The surface this nanobody covers is a stretch of strands and loops, with hydrophobic side chains and exposed backbone flanked by charged residues. It belongs to a DUF6894 domain-containing protein from Hyphomicrobiales. All structures and binding effects here are computed, not measured.

Target: MGIHYFHCTDGHSLVVDRRGRVARSKRQVEGVATLVAADLMRSAPPTVEWDGWVVSVQDRKGYLVEVVPFPAGRA

Starting nanobody: QVQLVETGGGLVQPGGSLKLSCAASGSISSFQYVGWYRQAPGKQRELVATMLSEDLILSEDSVKGRFTISRDNAKNTVYLQMNSLKPEDTAVYYCNAWKRSGGWTRYWGQGTQVTVSS

Numbering runs sequentially along each chain rather than following an antibody scheme. Mutations are always in the nanobody, and each mutant is built on and compared with the current lead, initially the starting design.

## Position 100

Q: Arg100 in CDR3 forms a salt bridge with the target's Asp51 and packs against Ala72. What does R100D do?

A: Predicted affinity falls, and the mutant has no reliable pose. Placing a negative charge near Asp51 probably turns attraction into repulsion.

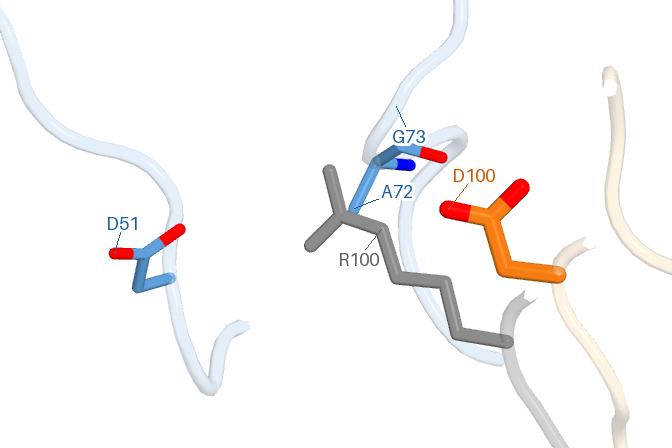
R100D near Asp51, Ala72 and Gly73, with the old side chain gray, the new one orange and target residues blue. Here and below, any dashes link polar atoms that lie close in one sampled model; only those that persist from model to model count as bonds in the text.

## Position 56

Q: Leu56 in CDR2 rests against the target's Gly11. How does L56T fare?

A: It is expected to be a much stronger binder and becomes the current lead. Thr56 keeps the Gly11 contact and hydrogen-bonds to His12. Elsewhere, the nanobody's Tyr33 gains packing on Gly52, and its Tyr37 bonds to the backbone of Val67. A smaller side chain may let the surfaces settle closer.

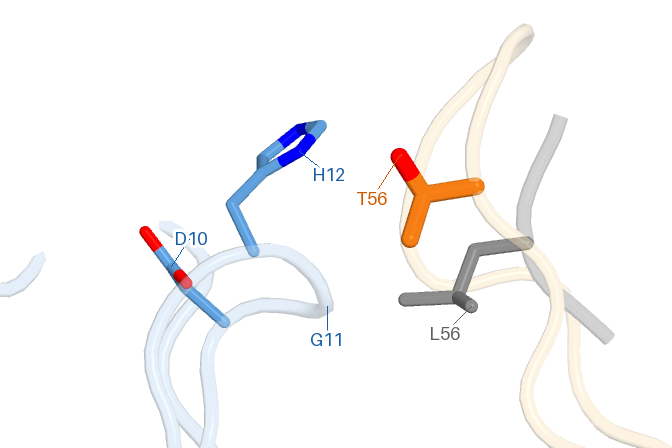
L56T beside the target's Asp10, Gly11 and His12.

## Position 58

Q: Leu58 in CDR2 packs against the target's Leu64. What happens with L58T?

A: Predicted affinity falls sharply, with no dependable pose to inspect. Threonine may be too short and polar for this hydrophobic neighbor.

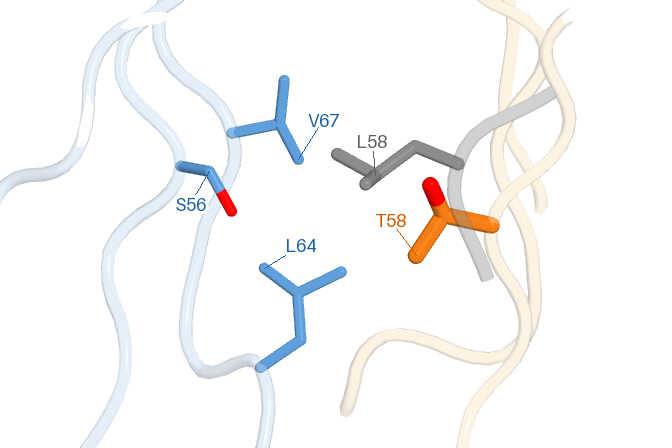
L58T with the target's Ser56, Leu64 and Val67.

## Position 56

Q: Thr56 contacts the target's Gly11 and His12. What about T56F?

A: This is predicted to weaken binding. Phe56 spreads over Thr9, Asp10 and Gly11, but the His12 hydrogen bond disappears, and the nanobody's Tyr37 and Leu47 lose their contacts with Val67. The ring may prop the surfaces apart.

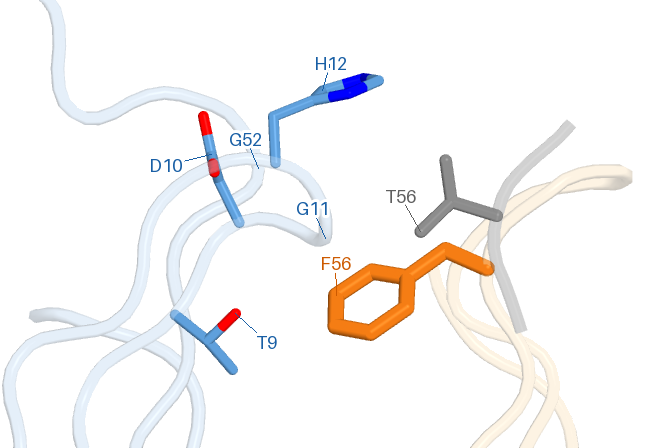
T56F among the target's Thr9, Asp10, Gly11, His12 and Gly52.

## Positions 32 and 50

Q: Gln32 in CDR1 grazes the target's Gly52, while Thr50 in CDR2 sits against Val67. What does Q32K/T50Y do?

A: Predicted affinity rises, and both mutations join the current lead. Lys32 forms a salt bridge with Asp51, and Tyr50 offers Val67 a broader face. Either could explain the gain, since neither is tested alone.

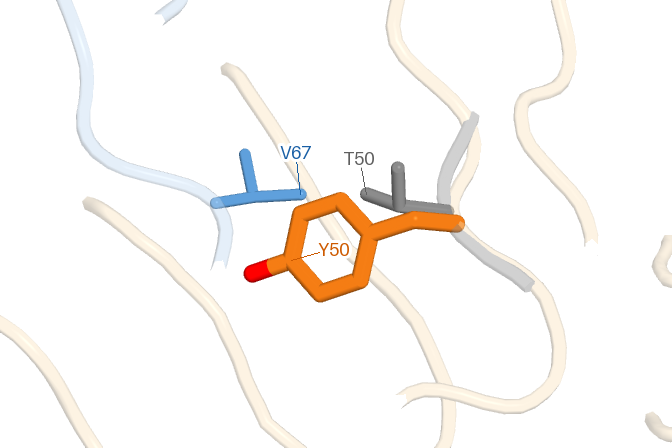
T50Y next to the target's Val67.

## Position 34

Q: Val34 in CDR1 has no lasting contact with the target. Does V34M matter?

A: Predicted affinity is about the same, and the lead stands. Met34 makes no steady contact either, though neighboring Tyr33 loses its packing on the target's Gly52.

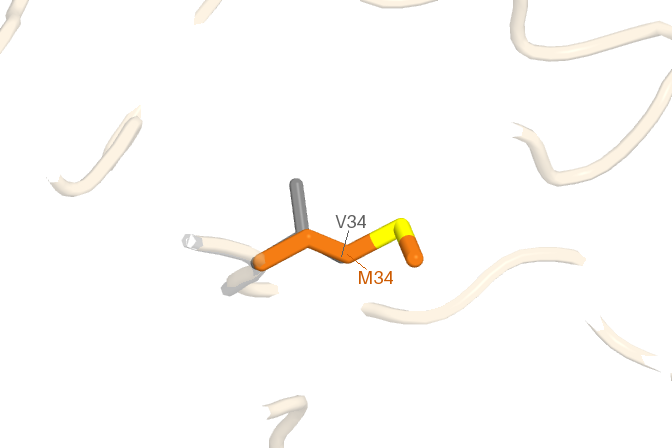
V34M, with no target residue close enough to draw.

## Position 104

Q: Trp104 in CDR3 lies against the target's Pro69 and hydrogen-bonds to the backbone of Phe70. How does W104L compare?

A: It is expected to be a weaker binder. Leu104 still reaches Pro69, but its side chain cannot hydrogen-bond. The nanobody's Arg100 picks up a bond to the Phe70 backbone, apparently too little to replace tryptophan's broad ring and NH group.

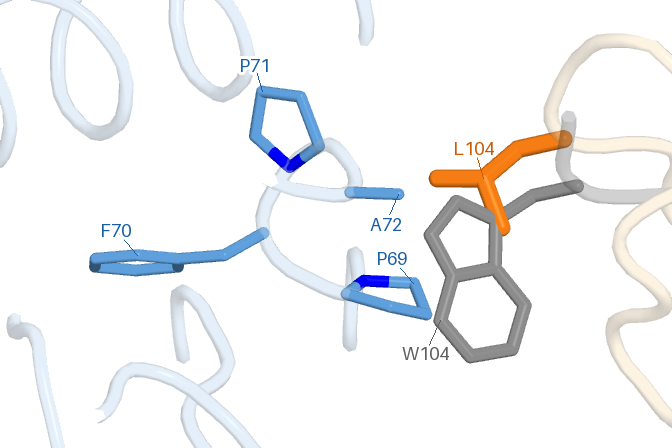
W104L alongside the target's Pro69, Phe70, Pro71 and Ala72.

## Positions 50 and 104

Q: Tyr50 covers the target's Val67, and Trp104 engages Pro69 and Phe70. What comes of Y50W/W104L?

A: The pair is predicted to weaken binding greatly. Trp50 reaches Val67 and Pro69, Leu104 keeps only Pro69, and Leu52 gains contact with the target's Asp10. However, framework Leu47 loses its backbone bond to Leu64 and its packing on Val67, while Glu60 parts from Tyr63. W104L alone costs less, suggesting that the bulkier Trp50 adds to the loss.

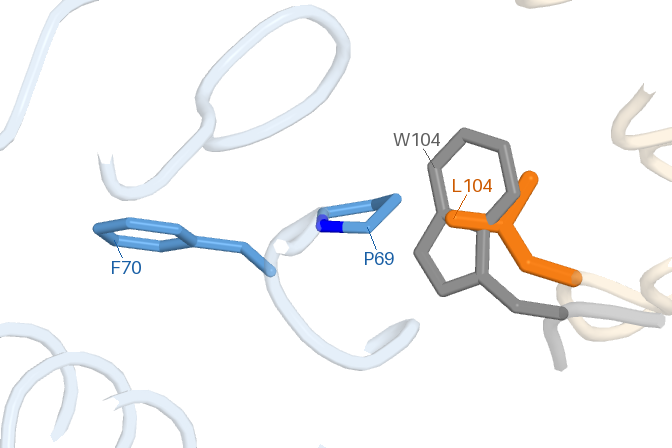
W104L near the target's Pro69 and Phe70, with the old binder overlaid on the new pose.

## Positions 59 and 98

Q: Ser59 in CDR2 only brushes the target's Leu64. Trp98 in CDR3 packs on Pro69 and hydrogen-bonds to the backbone of Val67. What does S59F/W98V do?

A: Predicted affinity falls steeply. Phe59 still hardly meets Leu64, while Val98 loses the hydrogen bond and only skims Pro69. Removing the tryptophan looks the likelier cause, but the two mutations are not separated.

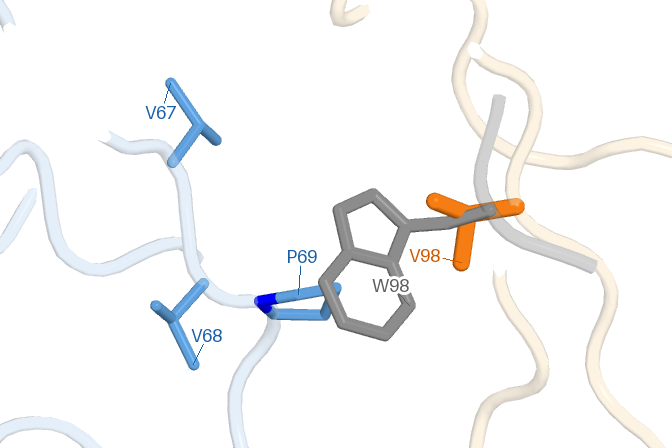
W98V facing the target's Val67, Val68 and Pro69.

## Position 33

Q: Tyr33 in CDR1 spans the target's Gly52, Val54 and Pro69. How does Y33T fare?

A: It is expected to be a far weaker binder. Thr33 scarcely reaches Val54 and Pro69, probably leaving a gap where the ring lay. New packing between the nanobody's Leu47 and the target's Glu66 does not make up for it.

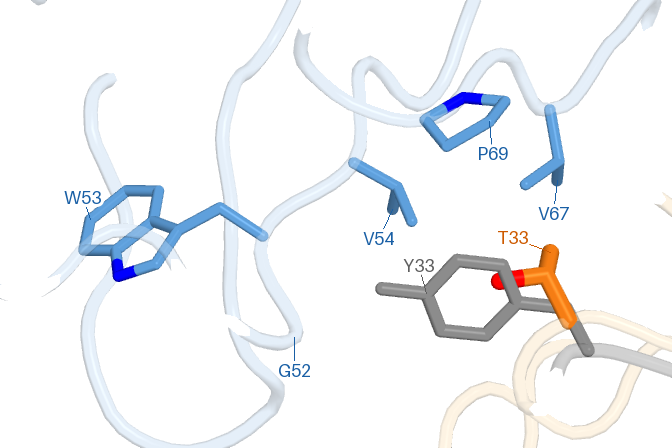
Y33T with the target's Gly52, Trp53, Val54, Val67 and Pro69.

## Positions 58 and 102

Q: Leu58 now lightly touches the target's Ser56 and Val67, and Gly102 in CDR3 grazes Ala72. What happens with L58I/G102L?

A: Predicted affinity hardly moves, so neither is kept. Ile58 brushes Thr9, Val54, Ser56, Leu64 and Val67 without packing firmly, and Leu102 stays at the fringe of Ala72.

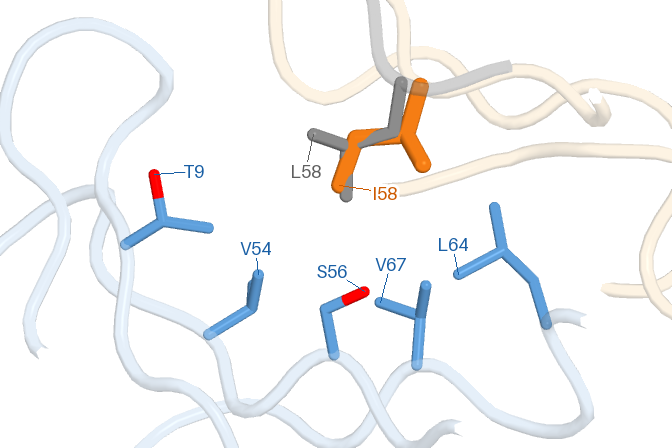
L58I amid the target's Thr9, Val54, Ser56, Leu64 and Val67.

## Position 102

Q: With Gly102 just skimming the target's Ala72, what does the charge of G102E do?

A: Binding is predicted to stay much the same, and the lead is unchanged. Glu102 also makes only glancing contact, so it probably faces mostly solvent.

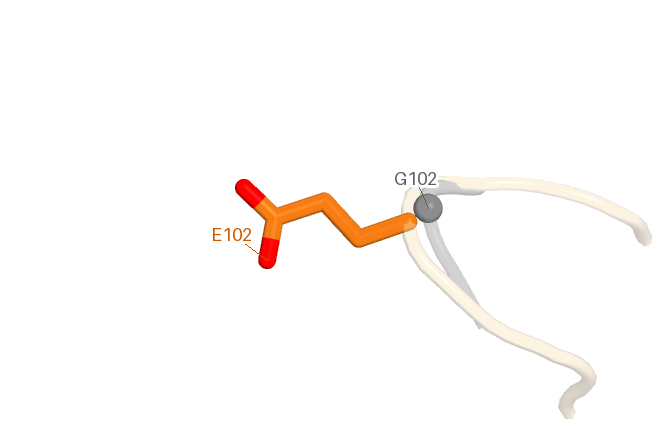
G102E, with no target residue near enough to show.

## Position 56

Q: In the current lead, Thr56 packs on the target's Gly11 without a steady bond to His12. How does T56A compare?

A: It is predicted to strengthen binding and becomes the current lead. Ala56 retains Gly11, and the nanobody's Leu52 gains packing on Asp10. With threonine ahead of leucine and phenylalanine, and alanine ahead of threonine, small size seems to matter more than a hydroxyl.

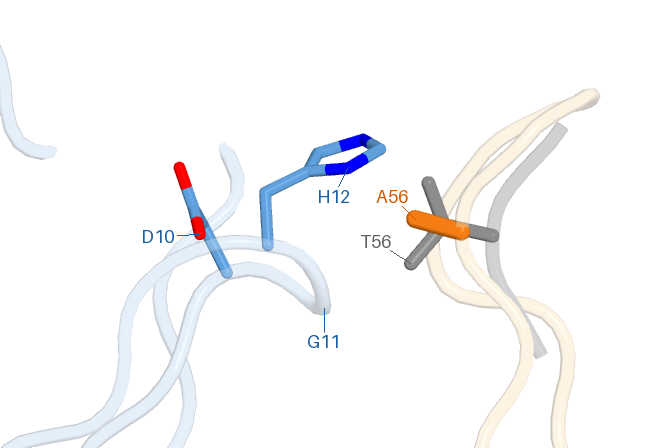
T56A against the target's Asp10, Gly11 and His12.

## Position 34

Q: Val34 still lacks a steady target contact. What does V34M do alongside Ala56?

A: Predicted affinity is essentially level, and valine stays. Methionine likewise remains out of the interface, which likely explains the indifference.

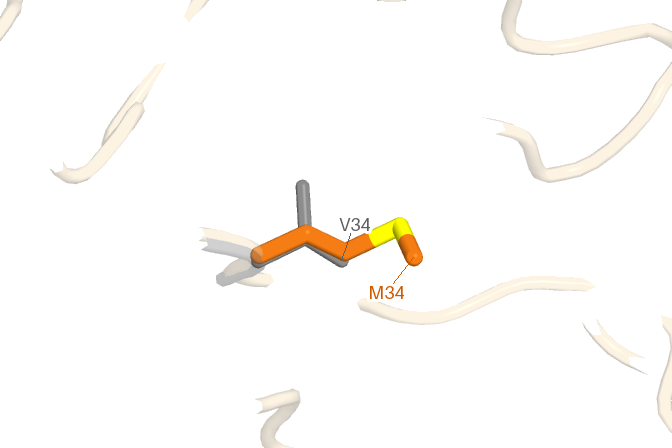
V34M, with no target residue within drawing range.

## Position 58

Q: Leu58 makes faint contact with the target's Thr9, Ser56 and Val67. What about L58I alone?

A: No real change in binding is predicted, and leucine stays. Ile58 adds slight touches on Val54 and Leu64. Given the loss with threonine, a hydrophobic side chain of this size seems more important than its branching.

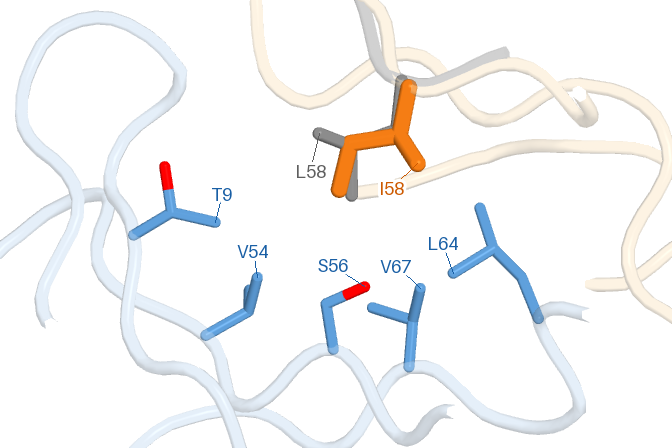
L58I near the target's Thr9, Val54, Ser56, Leu64 and Val67.

## Position 33

Q: Tyr33 packs on the target's Gly52, Val54 and Pro69, and now also hydrogen-bonds to the Gly52 backbone. What does Y33D do?

A: Predicted affinity falls heavily, and no trustworthy pose emerges. Like threonine, aspartate lacks the ring's reach, and it would also bring a charge onto a hydrophobic patch.

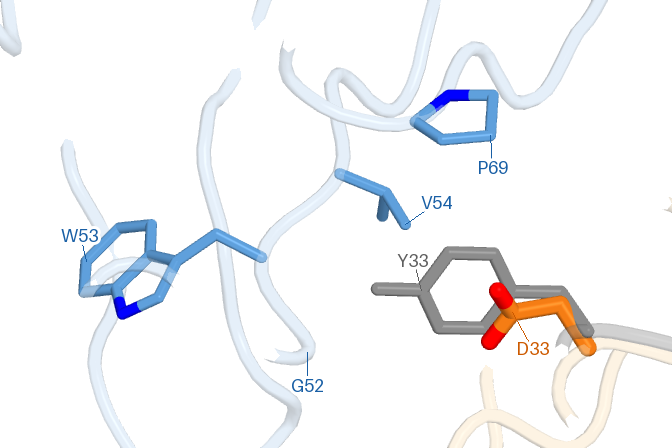
Y33D by the target's Gly52, Trp53, Val54 and Pro69.

## What this target wants

The best design carries Q32K/T50Y/L56A relative to the start. It is expected to be a much stronger binder, and its interface is modelled with confidence.

Final nanobody: QVQLVETGGGLVQPGGSLKLSCAASGSISSFKYVGWYRQAPGKQRELVAYMLSEDAILSEDSVKGRFTISRDNAKNTVYLQMNSLKPEDTAVYYCNAWKRSGGWTRYWGQGTQVTVSS

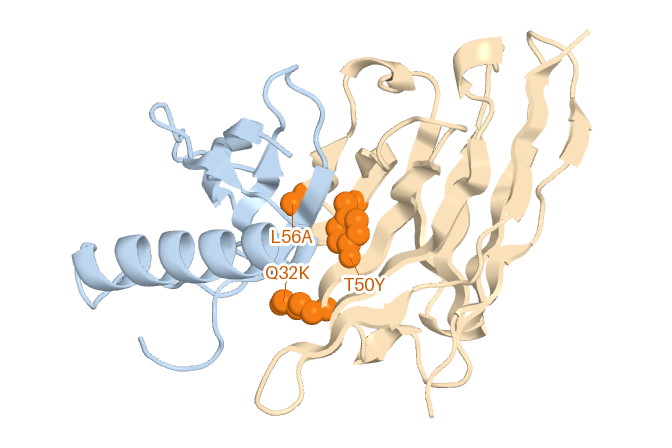
The final complex, with the target pale blue, the binder pale orange and the changed side chains as orange spheres.

The predictions favor aromatic side chains at nanobody positions 33, 98 and 104. All three pack on the target's Pro69 and hydrogen-bond to nearby backbone, though Trp98 is only replaced as part of a pair. Position 56 does best with a small residue against Gly11, and position 58 with leucine or isoleucine. Lys32 beside Asp51 and Tyr50 on Val67 are favored together.

Several unmutated residues also carry the modelled interface: Tyr37 and Arg106 engage the target's Glu66 and the Val67 backbone, Arg106 also pairs with Glu30, and Leu47 holds Leu64 and Val67. Positions 34 and 102 tolerate the changes tried.

The predictions argue against shrinking the aromatics around Pro69, adding bulk at 56 or perhaps beyond tyrosine at 50, placing a small polar residue at 58, and putting aspartate at 33 or 100.